Researcher: The surface this binder covers is a stretch of beta strands, with a neighbouring helix and loops, on adenosylmethionine decarboxylase from Bacteroidota. The binder is a 67-residue minibinder with two helices.

The target sequence is: MDKYISTKGIHYLLDLWNCNQKILNQPNTLLNILTTCSEKLDTQVVGKCFHQFQPQGVTGILLLAESHISIHTFPEYNYASIDFYLCSTDRDATEAITWIIDQLSSQKWHIKTLVRGVF

The starting binder is: GLSRAEIERIGEARLDELDRRVEATLERLEREERDGKITLKQYLRRANAAEKAHFERREPVLAVLRQ

A model of the two together, with the target as the first chain:
Amino acid sequence: MDKYISTKGIHYLLDLWNCNQKILNQPNTLLNILTTCSEKLDTQVVGKCFHQFQPQGVTGILLLAESHISIHTFPEYNYASIDFYLCSTDRDATEAITWIIDQLSSQKWHIKTLVRGVF
Amino acid sequence: GLSRAEIERIGEARLDELDRRVEATLERLEREERDGKITLKQYLRRANAAEKAHFERREPVLAVLRQ
Repeated sequence: MDKYISTKGIHYLLDLWNCNQKILNQPNTLLNILTTCSEKLDTQVVGKCFHQFQPQGVTGILLLAESHISIHTFPEYNYASIDFYLCSTDRDATEAITWIIDQLSSQKWHIKTLVRGVF
Repeated sequence: GLSRAEIERIGEARLDELDRRVEATLERLEREERDGKITLKQYLRRANAAEKAHFERREPVLAVLRQ
């Protein structure tokens, strides 16, 4: 009975250039920035994993009830790569994404949007 | 009347068309934001609206196919 279904999903792929270099190498600050996105999406954090590399750079993922946000930072290039995946059309990511861009002080970005869960 | 096989062929073709249309819309919105024709917030809100409308358009077709 499940042959004709839709699993609704939208994926935002963010490339953020000219970011604040100091923030990109602060895992606790990045965690706080992404955690605020859960509030803007009206959802719950269910898990997190963040790692700081030597000499610099952070990789992190914040697991949300029906979604995730991941980040890879390259402070040496003032650049961050972010995956923003929502499993529901009921949540508008606009305020969460503009929050991330603002908090990282990014001056140049590219955002690609992909529909997922299409059968 | 149409056979079950014909209903499935027509419905699946309609789903494919809807999928191609939303992809084209999202690509256009991305280009317009990149080119400065619309703001970042306009892009993101319109992309969300397009995705929501896309799934709403698919559902009647899926419902027929599930019968």

Modeller: All the structures and outcomes I describe are computed, not measured, and real binding may differ. Each variant is compared with the template, the best design so far.

Researcher: Binder Lys41, in the second helix, rests against target Thr94 and Thr98 and forms a salt bridge with Glu95. What is the expected affinity change with arginine in place of Lys41?

Modeller: None to speak of, so the template stays. Arginine keeps those contacts and adds a hydrogen bond to target Thr98. Either long, positive side chain seems to suit the nearby glutamate.

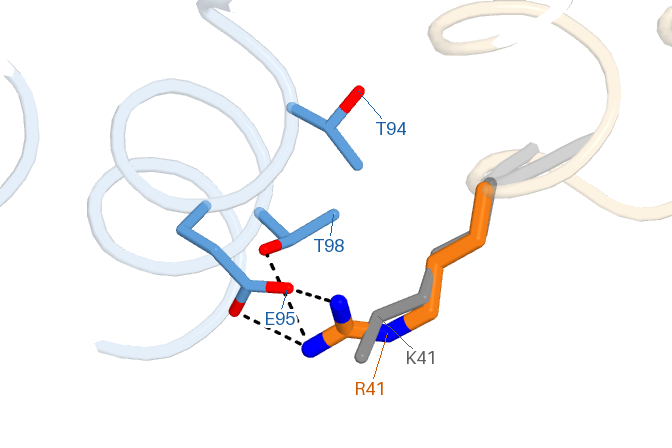
Arginine in place of binder Lys41, with the old side chain gray, the new one orange, and target Thr94, Glu95 and Thr98 blue. Dashes in these pictures mark polar contacts in a single prediction; the discussion ignores those that don't recur across predictions.

Researcher: One turn along, binder Arg45 also pairs with target Glu95, and meets Thr94 through packing and a backbone hydrogen bond. Give me a call on glutamate in place of Arg45: keep, cut, or indifferent?

Modeller: Cut; predicted binding worsens. Glutamate only grazes target Thr94, and neither it nor binder Lys41 pairs with Glu95. A negative charge probably repels this acidic patch and unsettles the neighbouring contacts.

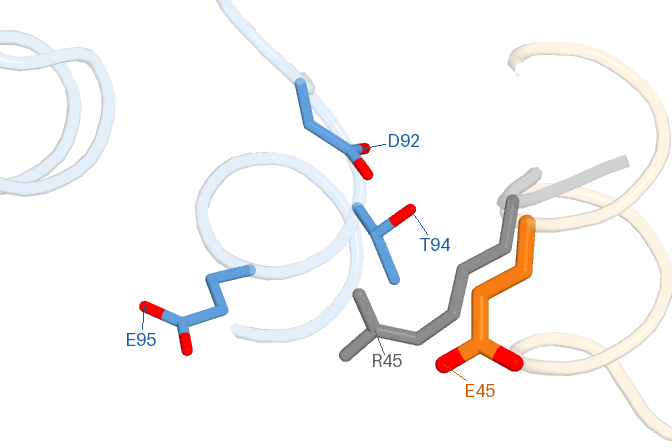
Glutamate in place of binder Arg45, with target Asp92, Thr94 and Glu95.

Researcher: Binder Arg34, in the first helix, just brushes target His110. What would you anticipate from glutamine in place of Arg34?

Modeller: An improvement in predicted binding, and this becomes the template. Glutamine lies against target His110 and hydrogen-bonds to the backbone of Trp109. The gain could reflect either the closer fit or the removal of a bulky positive group.

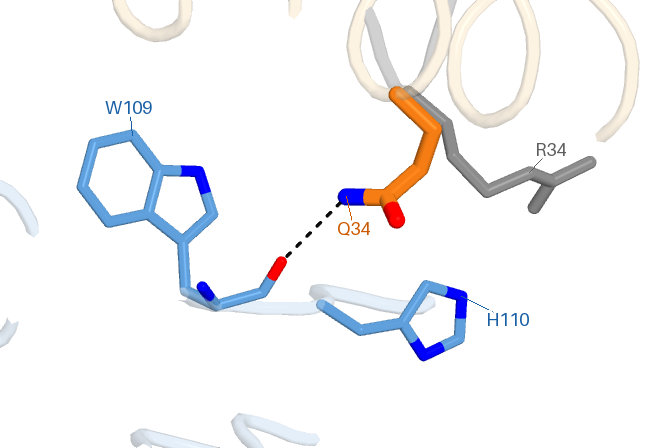
Glutamine in place of binder Arg34, with target Trp109 and His110.

Researcher: Binder His54, in the second helix, scarcely reaches target Val115 and Val118. Is phenylalanine in place of His54 a favourable change?

Modeller: Yes, it is predicted to be favourable, and it joins Gln34 in the template. The ring settles against both valines, which plausibly prefer it to the more polar histidine. The gain comes even though binder Arg58 loses its hydrogen bonds to target Ser6 and Phe119.

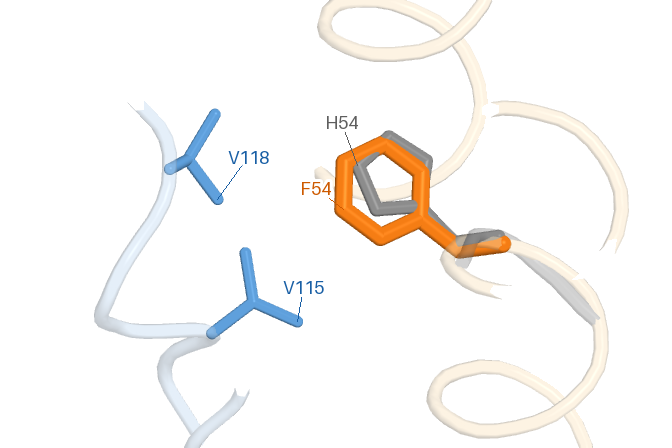
Phenylalanine in place of binder His54, with target Val115 and Val118.

Researcher: On this template, binder Lys41 still touches target Thr94, Glu95 and Thr98. What affinity change is expected from arginine in place of Lys41 here?

Modeller: Nothing appreciable, so lysine stays. The added hydrogen bond to target Thr98 appears again, but seems to offer little where the packing and salt bridge already exist.

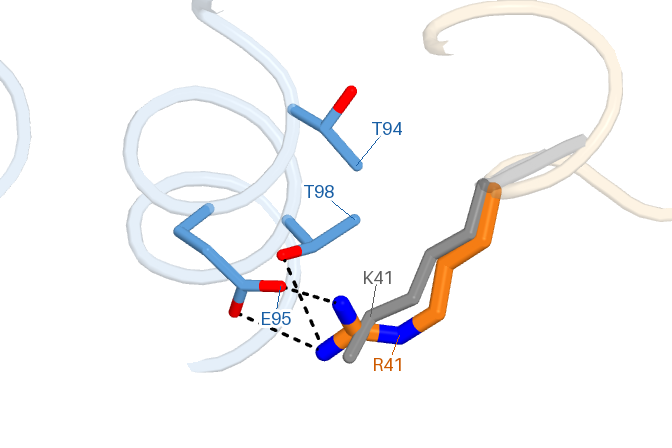
Arginine in place of binder Lys41, with target Thr94, Glu95 and Thr98.

Researcher: Binder Arg21, in the first helix, has no lasting contact with the target. Keep, cut, or indifferent on glutamate in place of Arg21?

Modeller: Indifferent; modelled binding is flat and the template stands. Glutamate does not engage the target either, though binder Phe55 loses touch with target Val115. Reversing the charge is probably tolerated because this position has no partner across the interface.

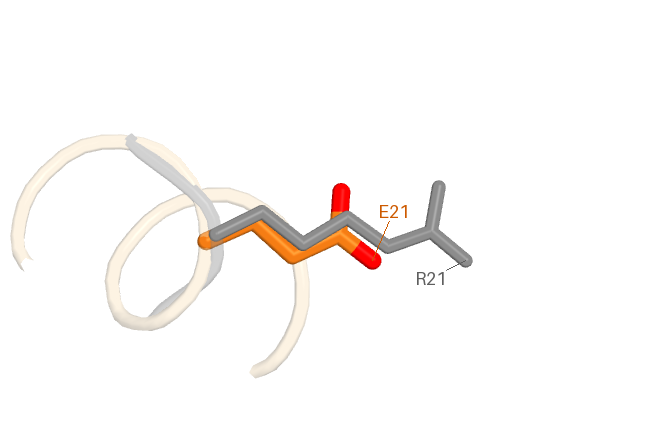
Glutamate in place of binder Arg21, with no target residue near enough to draw.

Researcher: Binder Glu51, in the second helix, lies against target Ile10 and Val115. What outcome would you anticipate with alanine in place of Glu51?

Modeller: Better predicted binding, so Ala51 is carried forward with Gln34 and Phe54. Alanine touches only target Ile10, and binder Arg45 regains a backbone hydrogen bond to target Thr94. Burying a carboxylate against hydrophobic residues is costly, and a small, helix-friendly alanine probably avoids that cost.

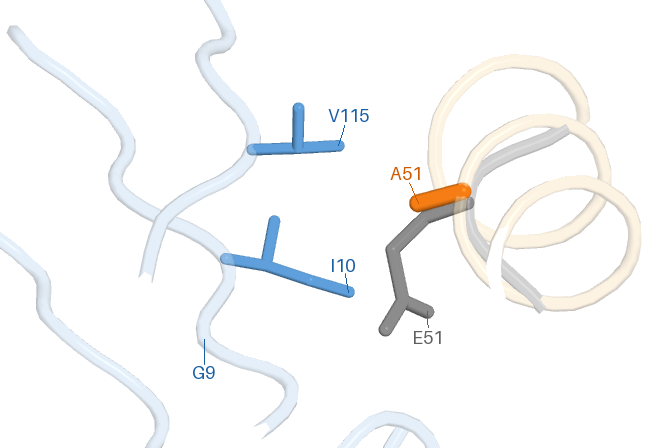
Alanine in place of binder Glu51, with target Gly9, Ile10 and Val115.

Researcher: Next door, binder Lys52 leans on Thr89 in a target loop. Could you say whether histidine in place of Lys52 is favourable?

Modeller: It is neutral in the prediction, and is not adopted. Histidine keeps the contact and adds a hydrogen bond to target Thr89, which may merely replace a bond to water.

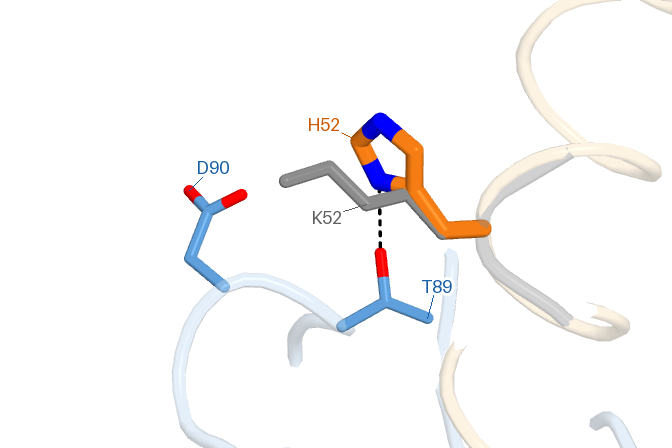
Histidine in place of binder Lys52, with target Thr89 and Asp90.

Researcher: Binder Gln34 touches target His110 and bonds to the Trp109 backbone. How is affinity expected to change with isoleucine in place of Gln34?

Modeller: Hardly at all, so glutamine remains. Isoleucine still meets target His110 but cannot make the hydrogen bond, while binder Leu44 picks up target Ile111. That suggests glutamine's bond is dispensable.

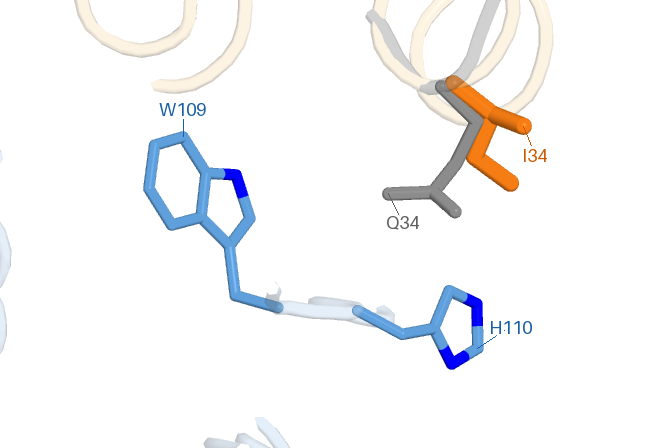
Isoleucine in place of binder Gln34, with target Trp109 and His110.

Researcher: Binder Ala47, in the second helix, sits against Thr113 on a target strand. What is your call on serine in place of Ala47?

Modeller: Indifferent; computed binding holds level, and alanine stays. Serine makes the same contact. It appears small enough to fit, but its hydroxyl gains no hydrogen bond to the target.

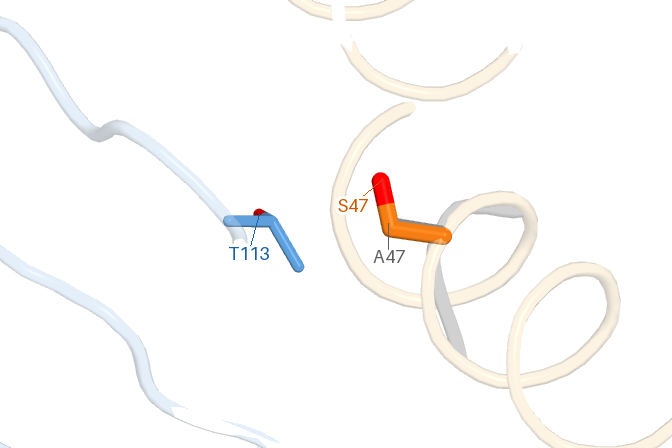
Serine in place of binder Ala47, with target Thr113.

Researcher: Binder Val22, in the first helix, contacts target Val115. What would you anticipate for isoleucine in place of Val22?

Modeller: Essentially no change in predicted binding, and none to the template. Isoleucine covers the same valine, while binder Leu26 gains target Leu114 and binder Phe55 loses target Ser6. Either branched hydrophobic residue seems adequate.

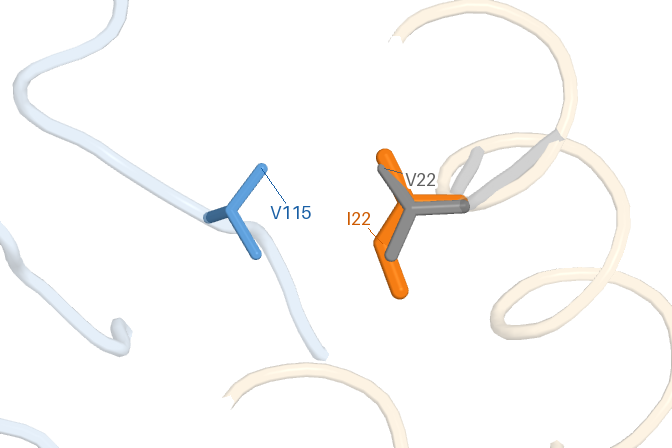
Isoleucine in place of binder Val22, with target Val115.

Researcher: Back at binder Gln34, with its contacts to target Trp109 and His110, is methionine in place of Gln34 favourable?

Modeller: Neither favourable nor harmful as modelled, so the template holds. Methionine keeps the His110 contact without the hydrogen bond. Since glutamine, isoleucine and methionine fare alike, the earlier gain probably comes from packing against target His110 or from shedding arginine.

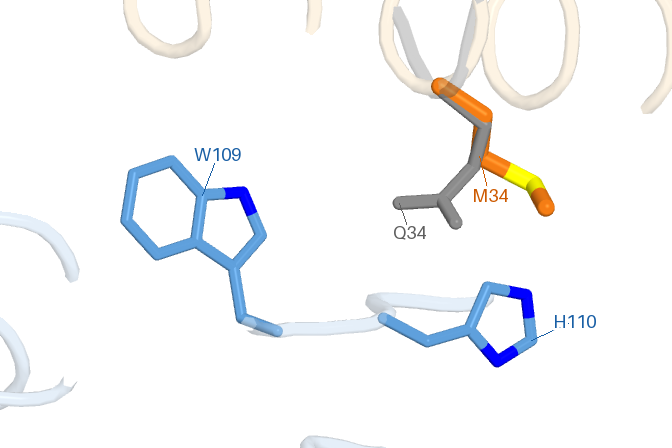
Methionine in place of binder Gln34, with target Trp109 and His110.

Researcher: Binder Phe55, in the second helix, touches target Ser6, Lys8, Thr89, Val115 and Val118. What is the expected affinity change with leucine in place of Phe55?

Modeller: A decrease, so phenylalanine stays. Leucine reaches only target Lys8 and Thr89, and new hydrogen bonds from binder Glu59 and Arg66 to target Ser6 do not make up the loss. The broad ring likely spans this site in a way the smaller leucine cannot.

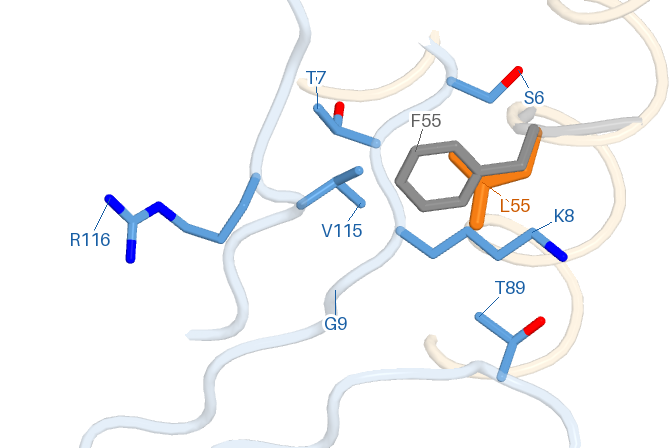
Leucine in place of binder Phe55, with target residues including Ser6, Lys8, Thr89 and Val115.

Researcher: Further along that helix, binder Leu62 rests on target Tyr4 and Ile5. Keep, cut, or indifferent on arginine in place of Leu62?

Modeller: Indifferent; predicted binding is flat, and leucine is retained. Arginine instead lies against target Phe119 and hydrogen-bonds to its backbone, while binder Glu12 lets go of target Tyr4. The gains and losses may simply cancel.

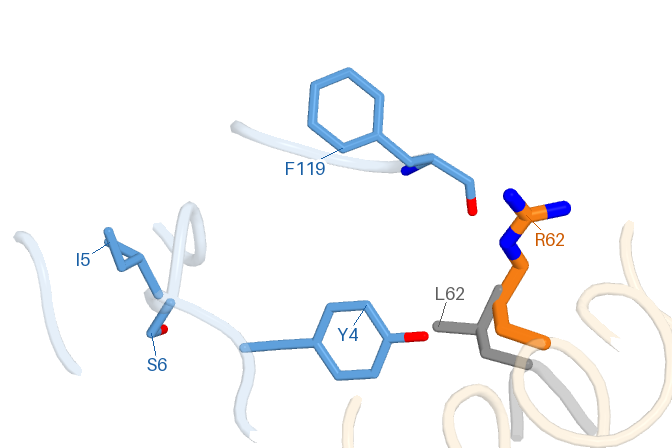
Arginine in place of binder Leu62, with target Tyr4, Ile5, Ser6 and Phe119.

Researcher: Binder Asn48, in the second helix, touches Asp92 in a target loop. What do you anticipate from arginine in place of Asn48?

Modeller: Much the same predicted binding, so the swap is not carried forward. Arginine hydrogen-bonds to the backbone of target Thr89, Asp90 and Arg91, and lies along Arg91 and Asp92. Binder Arg45 gains a salt bridge to target Asp92 but loses its bond to Thr94. The contacts alone do not explain why this richer network brings no benefit.

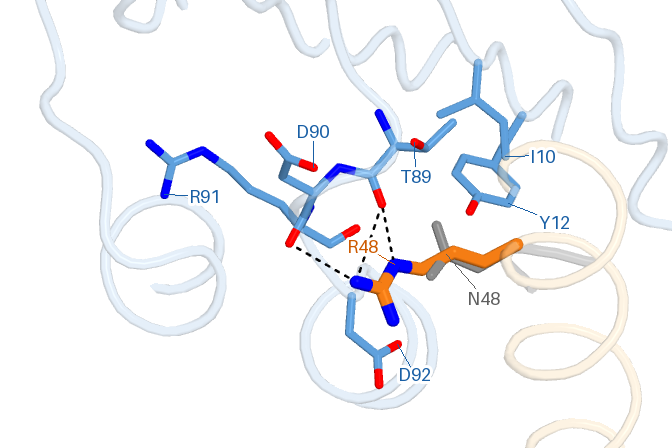
Arginine in place of binder Asn48, with target residues including Thr89, Asp90, Arg91 and Asp92.

Researcher: Binder Asp19, in the first helix, makes only glancing contact with target Val118. Is asparagine in place of Asp19 favourable?

Modeller: It is predicted to be neutral, leaving the template as it is. Asparagine meets target Val118 and hydrogen-bonds to the Phe119 backbone. Binder Phe54 and Phe55 both lose Val118, however, which may offset the new contacts.

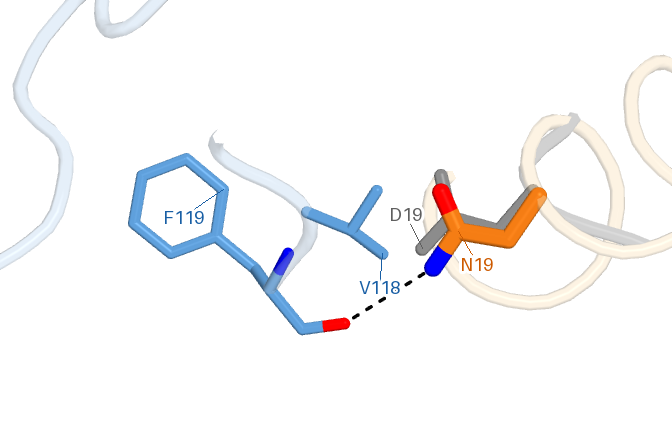
Asparagine in place of binder Asp19, with target Val118 and Phe119.

Researcher: At that same binder position, skimming target Val118, what affinity change is expected with glutamate in place of Asp19?

Modeller: None of note, so aspartate stays. Glutamate makes the same contacts as asparagine, and binder Phe55 again trades target Ser6 and Val118 for Gly9. Charged or neutral, these replacements seem to redistribute contacts without a net gain.

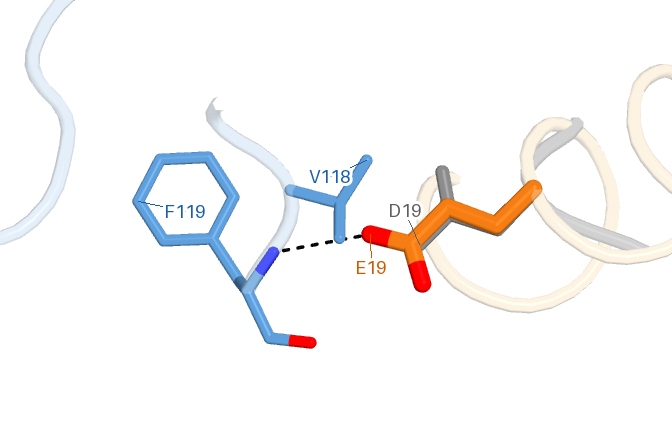
Glutamate in place of binder Asp19, with target Val118 and Phe119.

Researcher: Which design comes out best overall?

Modeller: The one with glutamine in place of Arg34, phenylalanine in place of His54 and alanine in place of Glu51. It is predicted to bind far better than the starting design, and its interface is modelled with confidence.

Its sequence is: GLSRAEIERIGEARLDELDRRVEATLERLEREEQDGKITLKQYLRRANAAAKAFFERREPVLAVLRQ

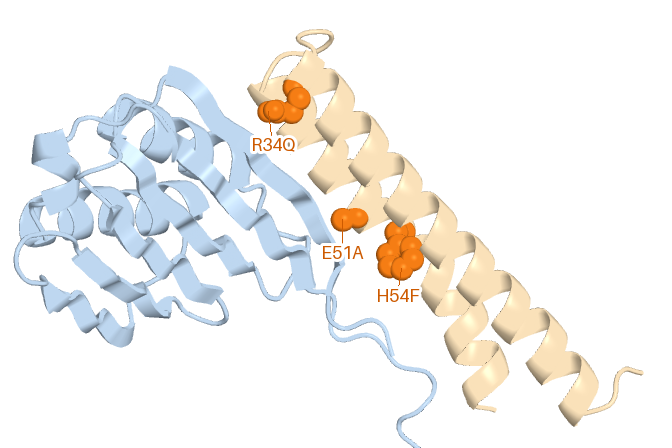
The whole final complex, with the target pale blue, the binder pale orange and the side chains that differ from the start as orange spheres.

Researcher: What does this target want from a binder?

Modeller: The predictions favour a largely nonpolar face over the target's strands. That means aromatic rings at binder positions 54 and 55 against target Val115 and Val118, and a small, uncharged residue at 51 against target Ile10. Binder position 34 does well with an uncharged side chain that reaches target His110. Valine or isoleucine serves at 22, and alanine or serine at 47. Beside target Glu95, the predictions favour positive charge, with lysine or arginine at binder position 41 and arginine at 45.

Other contacts persist but are untested by any swap. Binder Leu26, Leu40 and Leu44 supply packing, binder Tyr43 hydrogen-bonds to target Ile111 and Thr113, and binder Glu30 pairs with target Lys112.

In the binder, the predictions argue against glutamate at 45 or 51, arginine at 34, histidine at 54, and shrinking Phe55 to leucine. They give little reward for extra hydrogen bonds alone, and favour matching each side chain's size, charge and polarity to the patch it faces.